# A helical minibinder against phosphoribosylanthranilate isomerase

The target was N-(5'-phosphoribosyl)anthranilate isomerase from Bacteroidota, an enzyme of tryptophan biosynthesis.

Target sequence, possibly one domain of the protein: MNEMKSVDQINIKSQLLKVKICGMKFNIQKISDLFPDFMGFIFYPNSPRFVGFDFVIPKLKKEILKIGVFVNESEENILKIKKKNQLDFIQLHGTESPFYCESLFKKGLKLIKVFRVNDFFYFKKVVNYIPFCAYFLFDSNTIYYGGSGKKFCWKKLHEYTFQVPFFLSGGIGMQDFDTIKNFSHPKIFGIDVNSKFEIFPGKKDDIKLNVFIKKIRNL

Starting sequence of the 68-residue binder: MRTIEEVYDEGQRAAFRLARSGDPEGRRLARRFNAAKRAIQRDFTPRTRRRLRRAYRALERAGYIKPR

Modelled complex:
Amino acid sequence: MNEMKSVDQINIKSQLLKVKICGMKFNIQKISDLFPDFMGFIFYPNSPRFVGFDFVIPKLKKEILKIGVFVNESEENILKIKKKNQLDFIQLHGTESPFYCESLFKKGLKLIKVFRVNDFFYFKKVVNYIPFCAYFLFDSNTIYYGGSGKKFCWKKLHEYTFQVPFFLSGGIGMQDFDTIKNFSHPKIFGIDVNSKFEIFPGKKDDIKLNVFIKKIRNL
Amino acid sequence: MRTIEEVYDEGQRAAFRLARSGDPEGRRLARRFNAAKRAIQRDFTPRTRRRLRRAYRALERAGYIKPR
């Protein structure tokens, strides 16, 4: 009994998880009213969640950080969209090189670099990105080796030993709450959700999201 | 009937093109569509859905969007 770590020690780590809602296209105000920590907007025309050309983020609740999501987009367009929308972070979801990330970083941009993680992912691939990124995002979308996939990919994340904090992402839904509760990693910063909390692409299920956000914050 | 997602995606492509054209009617209809788009992005309600569909139909009737 006395050898067990206190429940407060575990709960302190879980209570620090940030919640990121990505792929906002419709009902933006409704989701802002749930006070997520981050809201993500997709500026990639081939996404069903593309916010559209000439998009301007409506006024959000004060504390919510705005993330622009790009896929191999030009620096010029990223800077234009960042300025127009006062983006807090630039999420790079393509094959952007460390050299390209360095260029953006030197322009004062705060970066989130996405890596798609499967059972064969080599975490040393991230090393050259470390100096330029505020966060990583590990998109665990593989289902090839373990059925539903996410739980097995999350074990793979224990191989990540570098200092950059990360968002856990990739088809996270309500059914993953117990797995999130029991997942421990010294660098996990937050949980990124998108499609599993939608009525249809770009329209979030605000009732389901409200439940999820409350559960994450009471860990 | 077109889904609201199809209306949104097709309409905003037309509006983007027309806003940058020399066609004054095209530019006016693009502004109308973009105002409706901003409204539905903020609040997804029956009123904002109807507004977007009306702006889309105006583009379609004027010949800026091909019928399906």

The site lay mostly on three target loops: Lys25 to Asn27, Phe50 to Pro58, and Phe200 to Lys203. A helical stretch from Ile28 to Lys30 completed it. The binder faced this surface with its first two helices and the loop after them. All structures and effects on binding described here were computed, and none was measured. Each candidate was built from, and compared with, the best design up to that point, called the parent.

1. Glu5Lys, in the binder's first helix, was predicted to impair binding severely. Glu5 had rested against the target's Phe200, whereas the lysine variant could not be placed reliably on the target. Reversing the charge near the target's Lys25 may have been unfavorable, although no new contacts were available to test that reading.

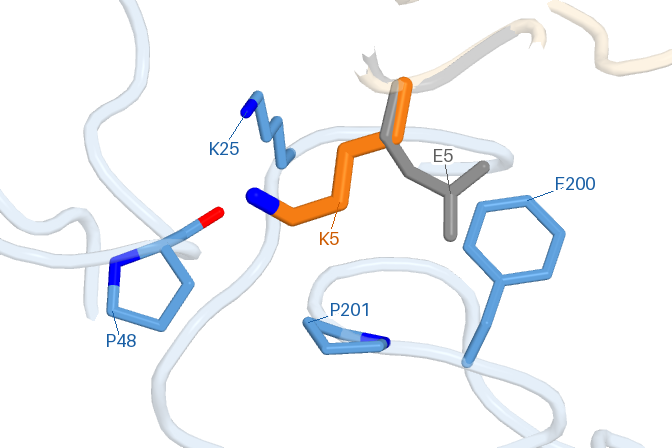
Glu5Lys laid onto the parent's pose, with the old side chain gray, the new one orange, and target residues Lys25, Pro48, Phe200 and Pro201 blue. Dashes in these pictures mark polar contacts in a single prediction; the description keeps to bonds found in a majority of the models.

2. Gln12Asn in the first helix and Arg42Glu in the second together came out far behind in the prediction. Gln12 had lain against the target's Phe50 and Gly52 and hydrogen-bonded to the Phe53 backbone. Arg42 had made backbone hydrogen bonds with the target's Ile28 and Gln29, along with further contacts to Gln29. The candidate had no dependable pose, and this comparison alone could not apportion the loss between a shorter amide and a reversed charge.

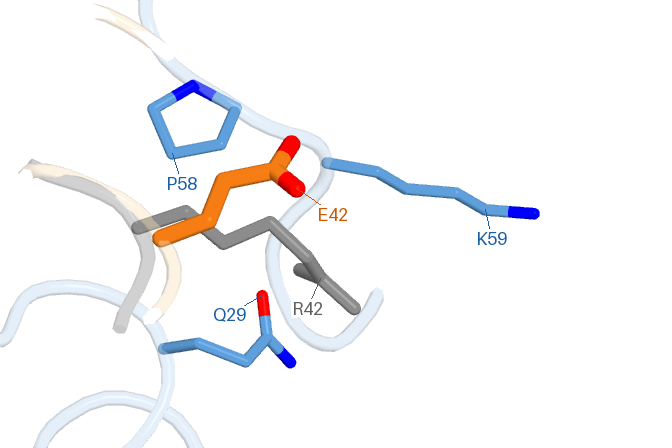
Arg42Glu, shown with target residues Gln29, Pro58 and Lys59.

3. With Glu5Val and Phe44Gln, the binder was far less likely to bind, by the model. Phe44, in the loop after the second helix, had nestled among the target's Phe26, Asn27, Phe200 and Lys203, and Glu5 had also touched Phe200. No convincing complex emerged. Glutamine would be a poor substitute for a ring between two aromatic residues, but the valine may have contributed too.

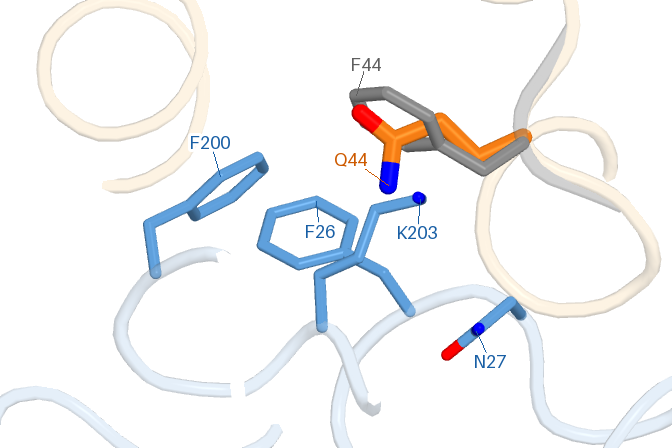
Phe44Gln laid onto the parent's pose, with target residues Phe26, Asn27, Phe200 and Lys203.

4. Lys37Glu, in the second helix, came out behind in the prediction. The lysine had hydrogen-bonded to the backbone of the target's Phe53, while glutamate only grazed Val51. The binder's Gln12 switched its backbone partner from Phe53 to Val51, and Tyr8 lost its packing against Val51. A lysine can donate hydrogen bonds to exposed carbonyls and a carboxylate cannot, which probably explains the setback.

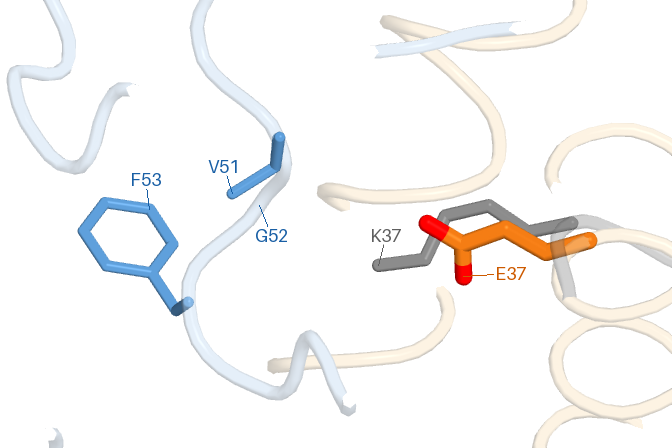
Lys37Glu, shown with target residues Val51, Gly52 and Phe53.

5. The pairing of Gln12Asn with Pro24Arg was predicted to improve binding, and it became the new parent. Asn12 kept the hydrogen bond to the target's Phe53 backbone and lay against Gly52 and Phe53 instead of Phe50 and Gly52. Position 24, in the second helix, made no lasting target contact as either residue. The binder's Arg42 lost its backbone bond to Ile28 and its packing on Gln29. The shorter amide may have fitted the loop better, or the arginine may have acted indirectly, so neither could take sole credit. The result did cast suspicion on Arg42Glu in candidate 2.

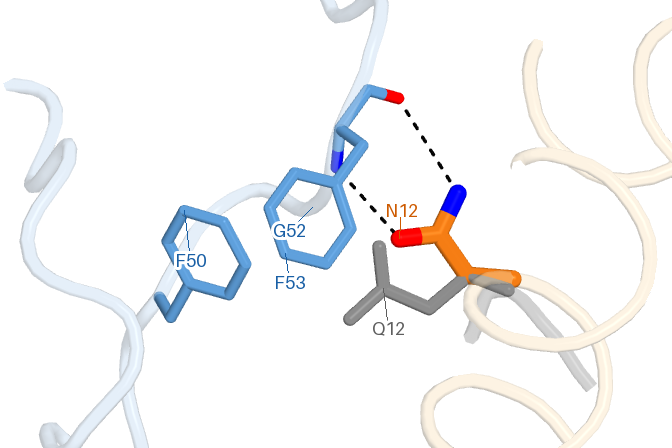
Gln12Asn, shown with target residues Phe50, Gly52 and Phe53.

6. Arg42Ala left the binder much less likely to bind, by the model. Alanine preserved the backbone hydrogen bond to the target's Gln29 and touched Gln29 and Pro58, so the local contacts did not explain the result. The losses appeared in the binder's first helix, where Tyr8 came away from Val51, and Asn12 lost both its contact with Gly52 and its bond to Phe53. The binder may have shifted as a whole.

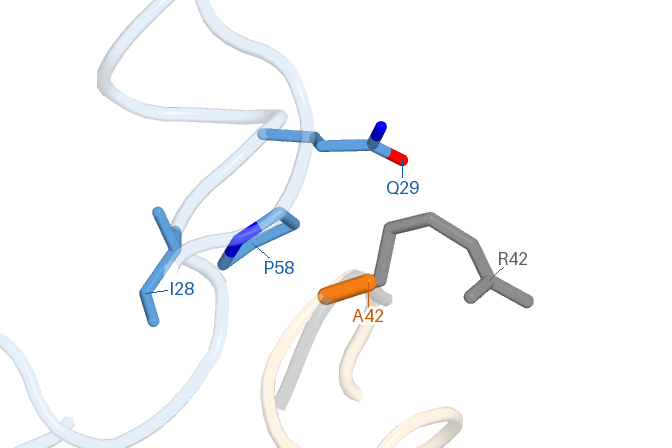
Arg42Ala, shown with target residues Ile28, Gln29 and Pro58.

7. Phe16Asn, in the first helix, came out far behind in the prediction. The binder's ring had covered the target's Phe53 and Asp54, and with asparagine the complex could not be modelled with confidence. A small polar amide presumably offered too little surface to the exposed ring of Phe53.

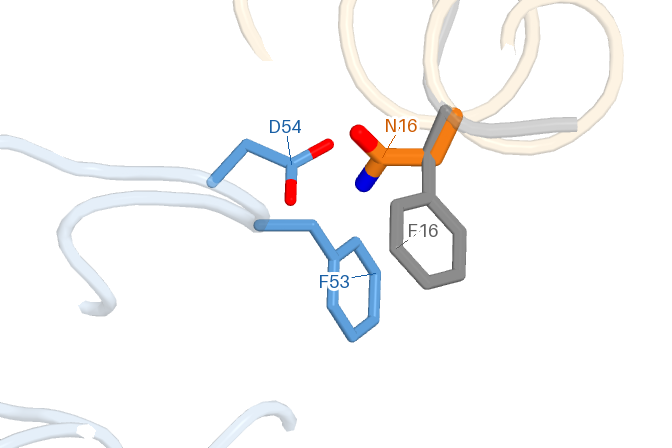
Phe16Asn laid onto the parent's pose, with target residues Phe53 and Asp54.

8. Phe16Lys was predicted to impair binding greatly. Lysine could in principle have laid its methylene groups on the target's Phe53 and paired with Asp54, the two residues that Phe16 had touched, but no reliable pose was found. Length and a complementary charge apparently did not replace a flat aromatic face.

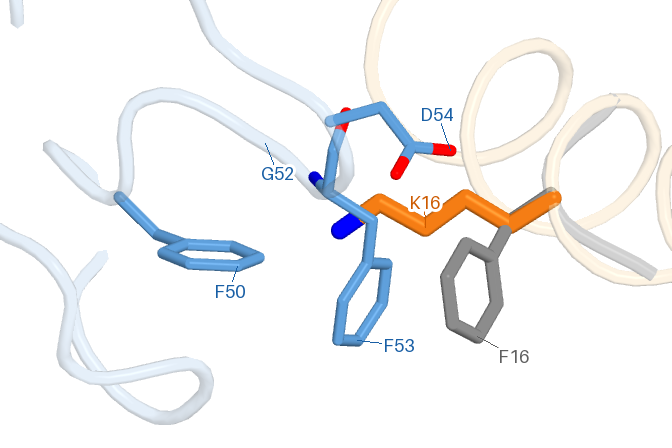
Phe16Lys laid onto the parent's pose, with target residues Phe50, Gly52, Phe53 and Asp54.

9. A candidate carrying Asp9Trp and Arg42Lys was far less likely to bind, by the model. Asp9, in the first helix, had formed a salt bridge with the target's Lys25, and Arg42 a backbone bond with Gln29. The new arrangement was too uncertain to interpret. Trading the carboxylate for a bulky indole was the more drastic change, though its effect was not separated from that of the lysine.

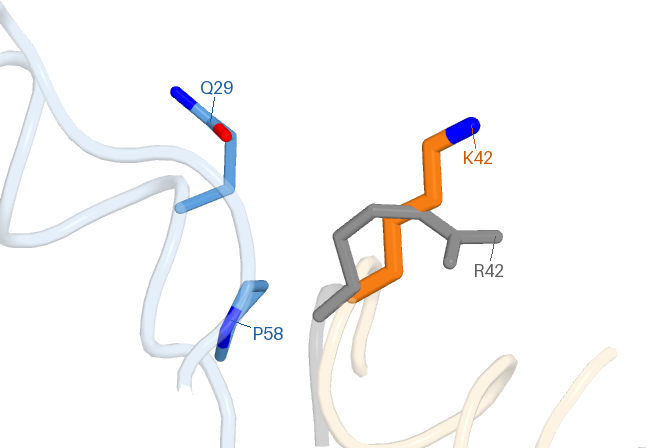
Arg42Lys laid onto the parent's pose, with target residues Gln29 and Pro58.

10. Glu5Arg combined with Asn12Ile fell far behind in the prediction. Glu5 had touched the target's Phe200, and Asn12 had lain along Gly52 and Phe53 while bonding to the backbone. The variant gave no trustworthy complex. Arginine repeated the charge reversal of candidate 1, and isoleucine had no side-chain group for hydrogen bonding, so either could have been responsible.

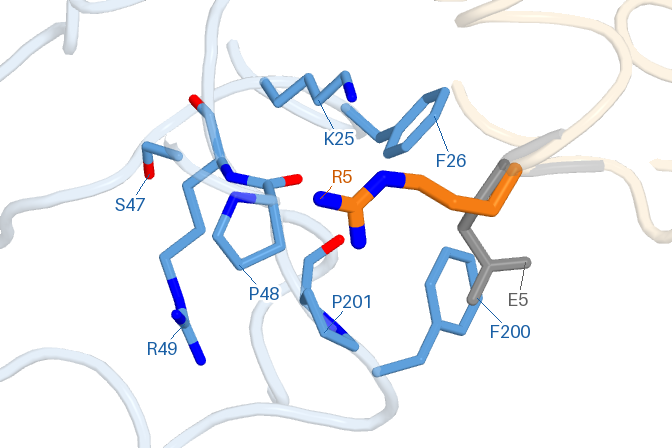
Glu5Arg laid onto the parent's pose, with target residues Lys25, Phe26, Ser47, Pro48, Arg49, Phe200 and Pro201.

11. Tyr8Phe, in the first helix, was predicted to improve binding greatly and was carried forward as the parent. The ring stayed against the target's Lys25, Phe26 and Val51, while tyrosine's hydrogen bond to the Val51 backbone disappeared. The binder's Gln41 gained packing on Lys25 and a hydrogen bond to its backbone, and Arg42 recovered its backbone bond to Ile28. Removing the hydroxyl may have let the second helix settle more closely. A hydrogen bond is not necessarily an asset if the group that makes it hinders its neighbors.

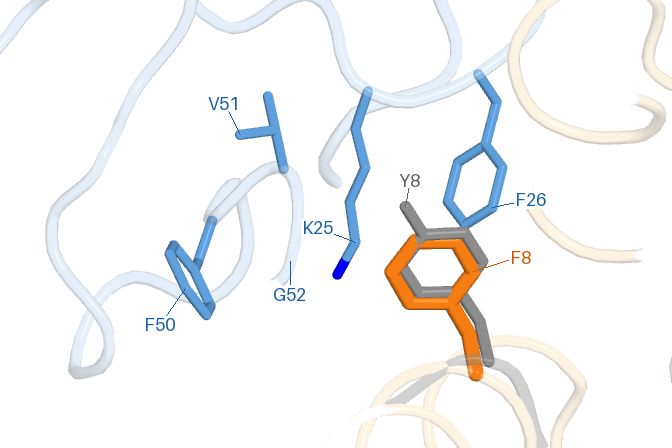
Tyr8Phe, shown with target residues Lys25, Phe26, Phe50, Val51 and Gly52.

12. Gln41Trp, in the second helix, made the binder far less likely to bind, by the model. Gln41 had bridged two target loops, hydrogen-bonding to the backbones of Lys25 and Val51 and packing against Lys25 and Phe55, while its own backbone bonded to Asn27 and Ile28. Tryptophan yielded no credible pose. The indole was probably too large for this space and could not reproduce the amide's bonds.

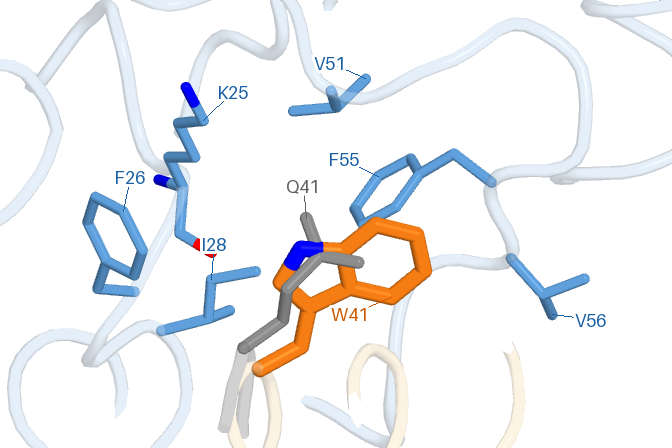
Gln41Trp, shown with target residues Lys25, Phe26, Ile28, Val51, Phe55 and Val56.

13. Ile4Val and Asn12Met, both in the first helix, were together predicted to impair binding sharply. Valine packed against the target's Phe200, which isoleucine had only brushed. Methionine lay on Phe50 and Gly52 but gave up asparagine's packing and hydrogen bond with Phe53. In addition, the binder's Phe8 lost contact with Val51, and Gln41 lost its bond to Lys25. These losses pointed toward the methionine, although neither change was tested alone.

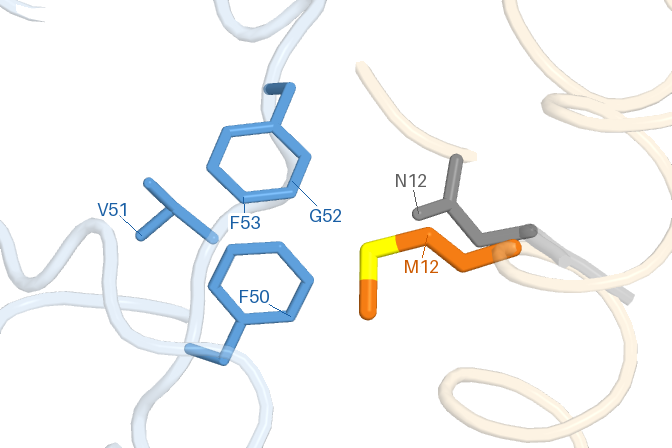
Asn12Met, shown with target residues Phe50, Val51, Gly52 and Phe53.

14. Phe16Tyr with Arg42Ala came out about level in the prediction, and the parent was retained. Tyrosine lay against the target's Phe53 as phenylalanine had. Alanine kept the backbone bond to Gln29 and the contact with Pro58, added packing on Gln29, and lost the bond to Ile28. Given the large predicted cost of Arg42Ala in candidate 6, its effect seemed to depend on context, with either Phe8 or Tyr16 perhaps compensating.

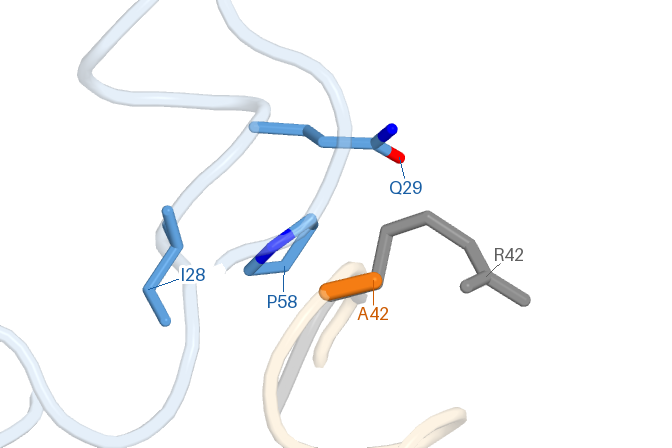
Arg42Ala, shown with target residues Ile28, Gln29 and Pro58.

15. Phe16Asn, now made in the Phe8 parent, was far less likely to bind, by the model. This time a pose was obtained, in which asparagine scarcely reached the target's Phe53. The binder's Arg20 lost its salt bridge to Asp54, which instead met the binder's Asn34 through a hydrogen bond and packing, and Arg38 through a salt bridge. These new polar contacts apparently could not make up for the missing ring.

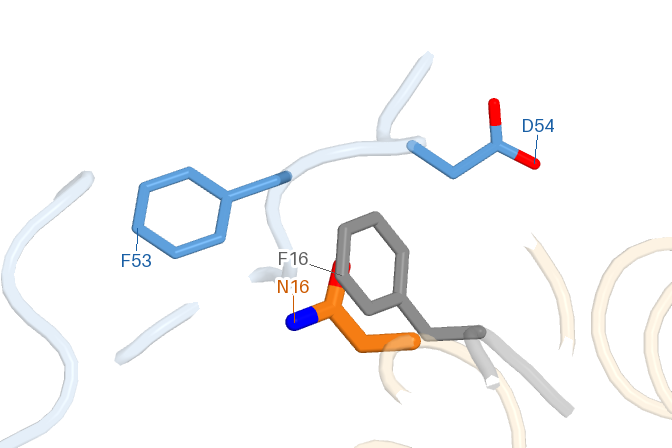
Phe16Asn, shown with target residues Phe53 and Asp54.

16. Gln41Asn came out behind in the prediction. The shorter amide still bonded to the target's Lys25 backbone and touched Phe55, and the backbone bond to Ile28 survived. However, the bonds to Val51 and Asn27 and the packing on Lys25 were gone. Elsewhere, the binder's Asn12 lost its bond to Phe53 and Phe44 its packing on Asn27, while Glu5 and Phe44 gained contacts with Phe26. Asparagine appeared to be one methylene too short to span both loops.

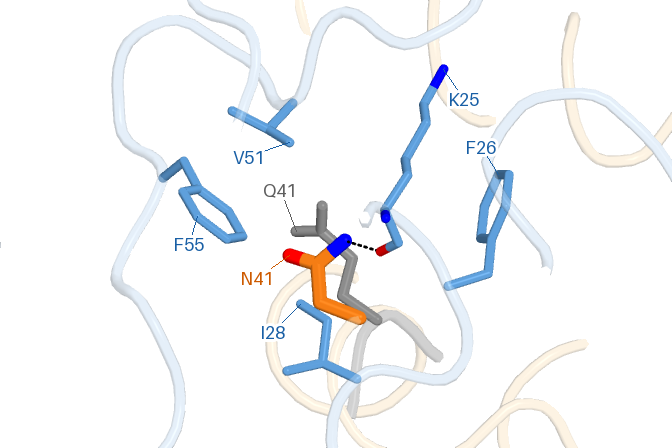
Gln41Asn, shown with target residues Lys25, Phe26, Ile28, Val51 and Phe55.

The best design was candidate 11, carrying Tyr8Phe, Gln12Asn and Pro24Arg. It came out far ahead of the starting binder in the prediction, and its interface was modelled with confidence.

Final sequence: MRTIEEVFDEGNRAAFRLARSGDREGRRLARRFNAAKRAIQRDFTPRTRRRLRRAYRALERAGYIKPR

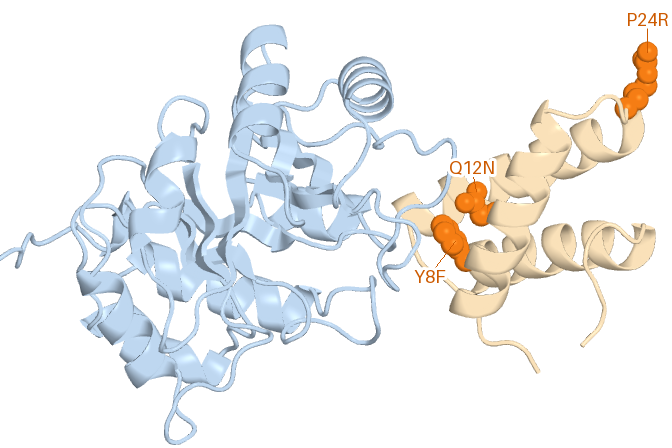
The whole final complex, with the target pale blue, the binder pale orange, and the side chains that differ from the start as orange spheres.

The predictions favored a binder that met this target's nonpolar patches with rings and its exposed backbone with polar groups of the right length. At binder position 8, against the target's Lys25, Phe26 and Val51, phenylalanine was strongly preferred to tyrosine. Position 16 called for an aromatic ring on Phe53, with tyrosine apparently tolerated in the one pairing tried. The binder's Ile40 and Phe44 covered Phe26, and Phe44 also reached Phe200, though neither was tested alone.

Among the binder's polar residues, the predictions favored glutamine at 41 to bridge the Lys25 and Val51 backbones, an amide at 12 for the Phe53 backbone, and lysine over glutamate at 37, where it finally bonded to Val51. Glu5 against Phe200 and the salt bridges from Asp9 to Lys25 and from Arg20 to Asp54 completed the interface, although the value of those bridges was not isolated. Arginine was the safest choice at 42, even though its hydrogen bonds ran through the backbone. The changes to avoid, by the model, were charge reversal at 5 or 37, loss of the ring at 16, a shorter or bulkier residue at 41 and, on the weaker evidence of paired changes, a hydrophobic side chain at 12.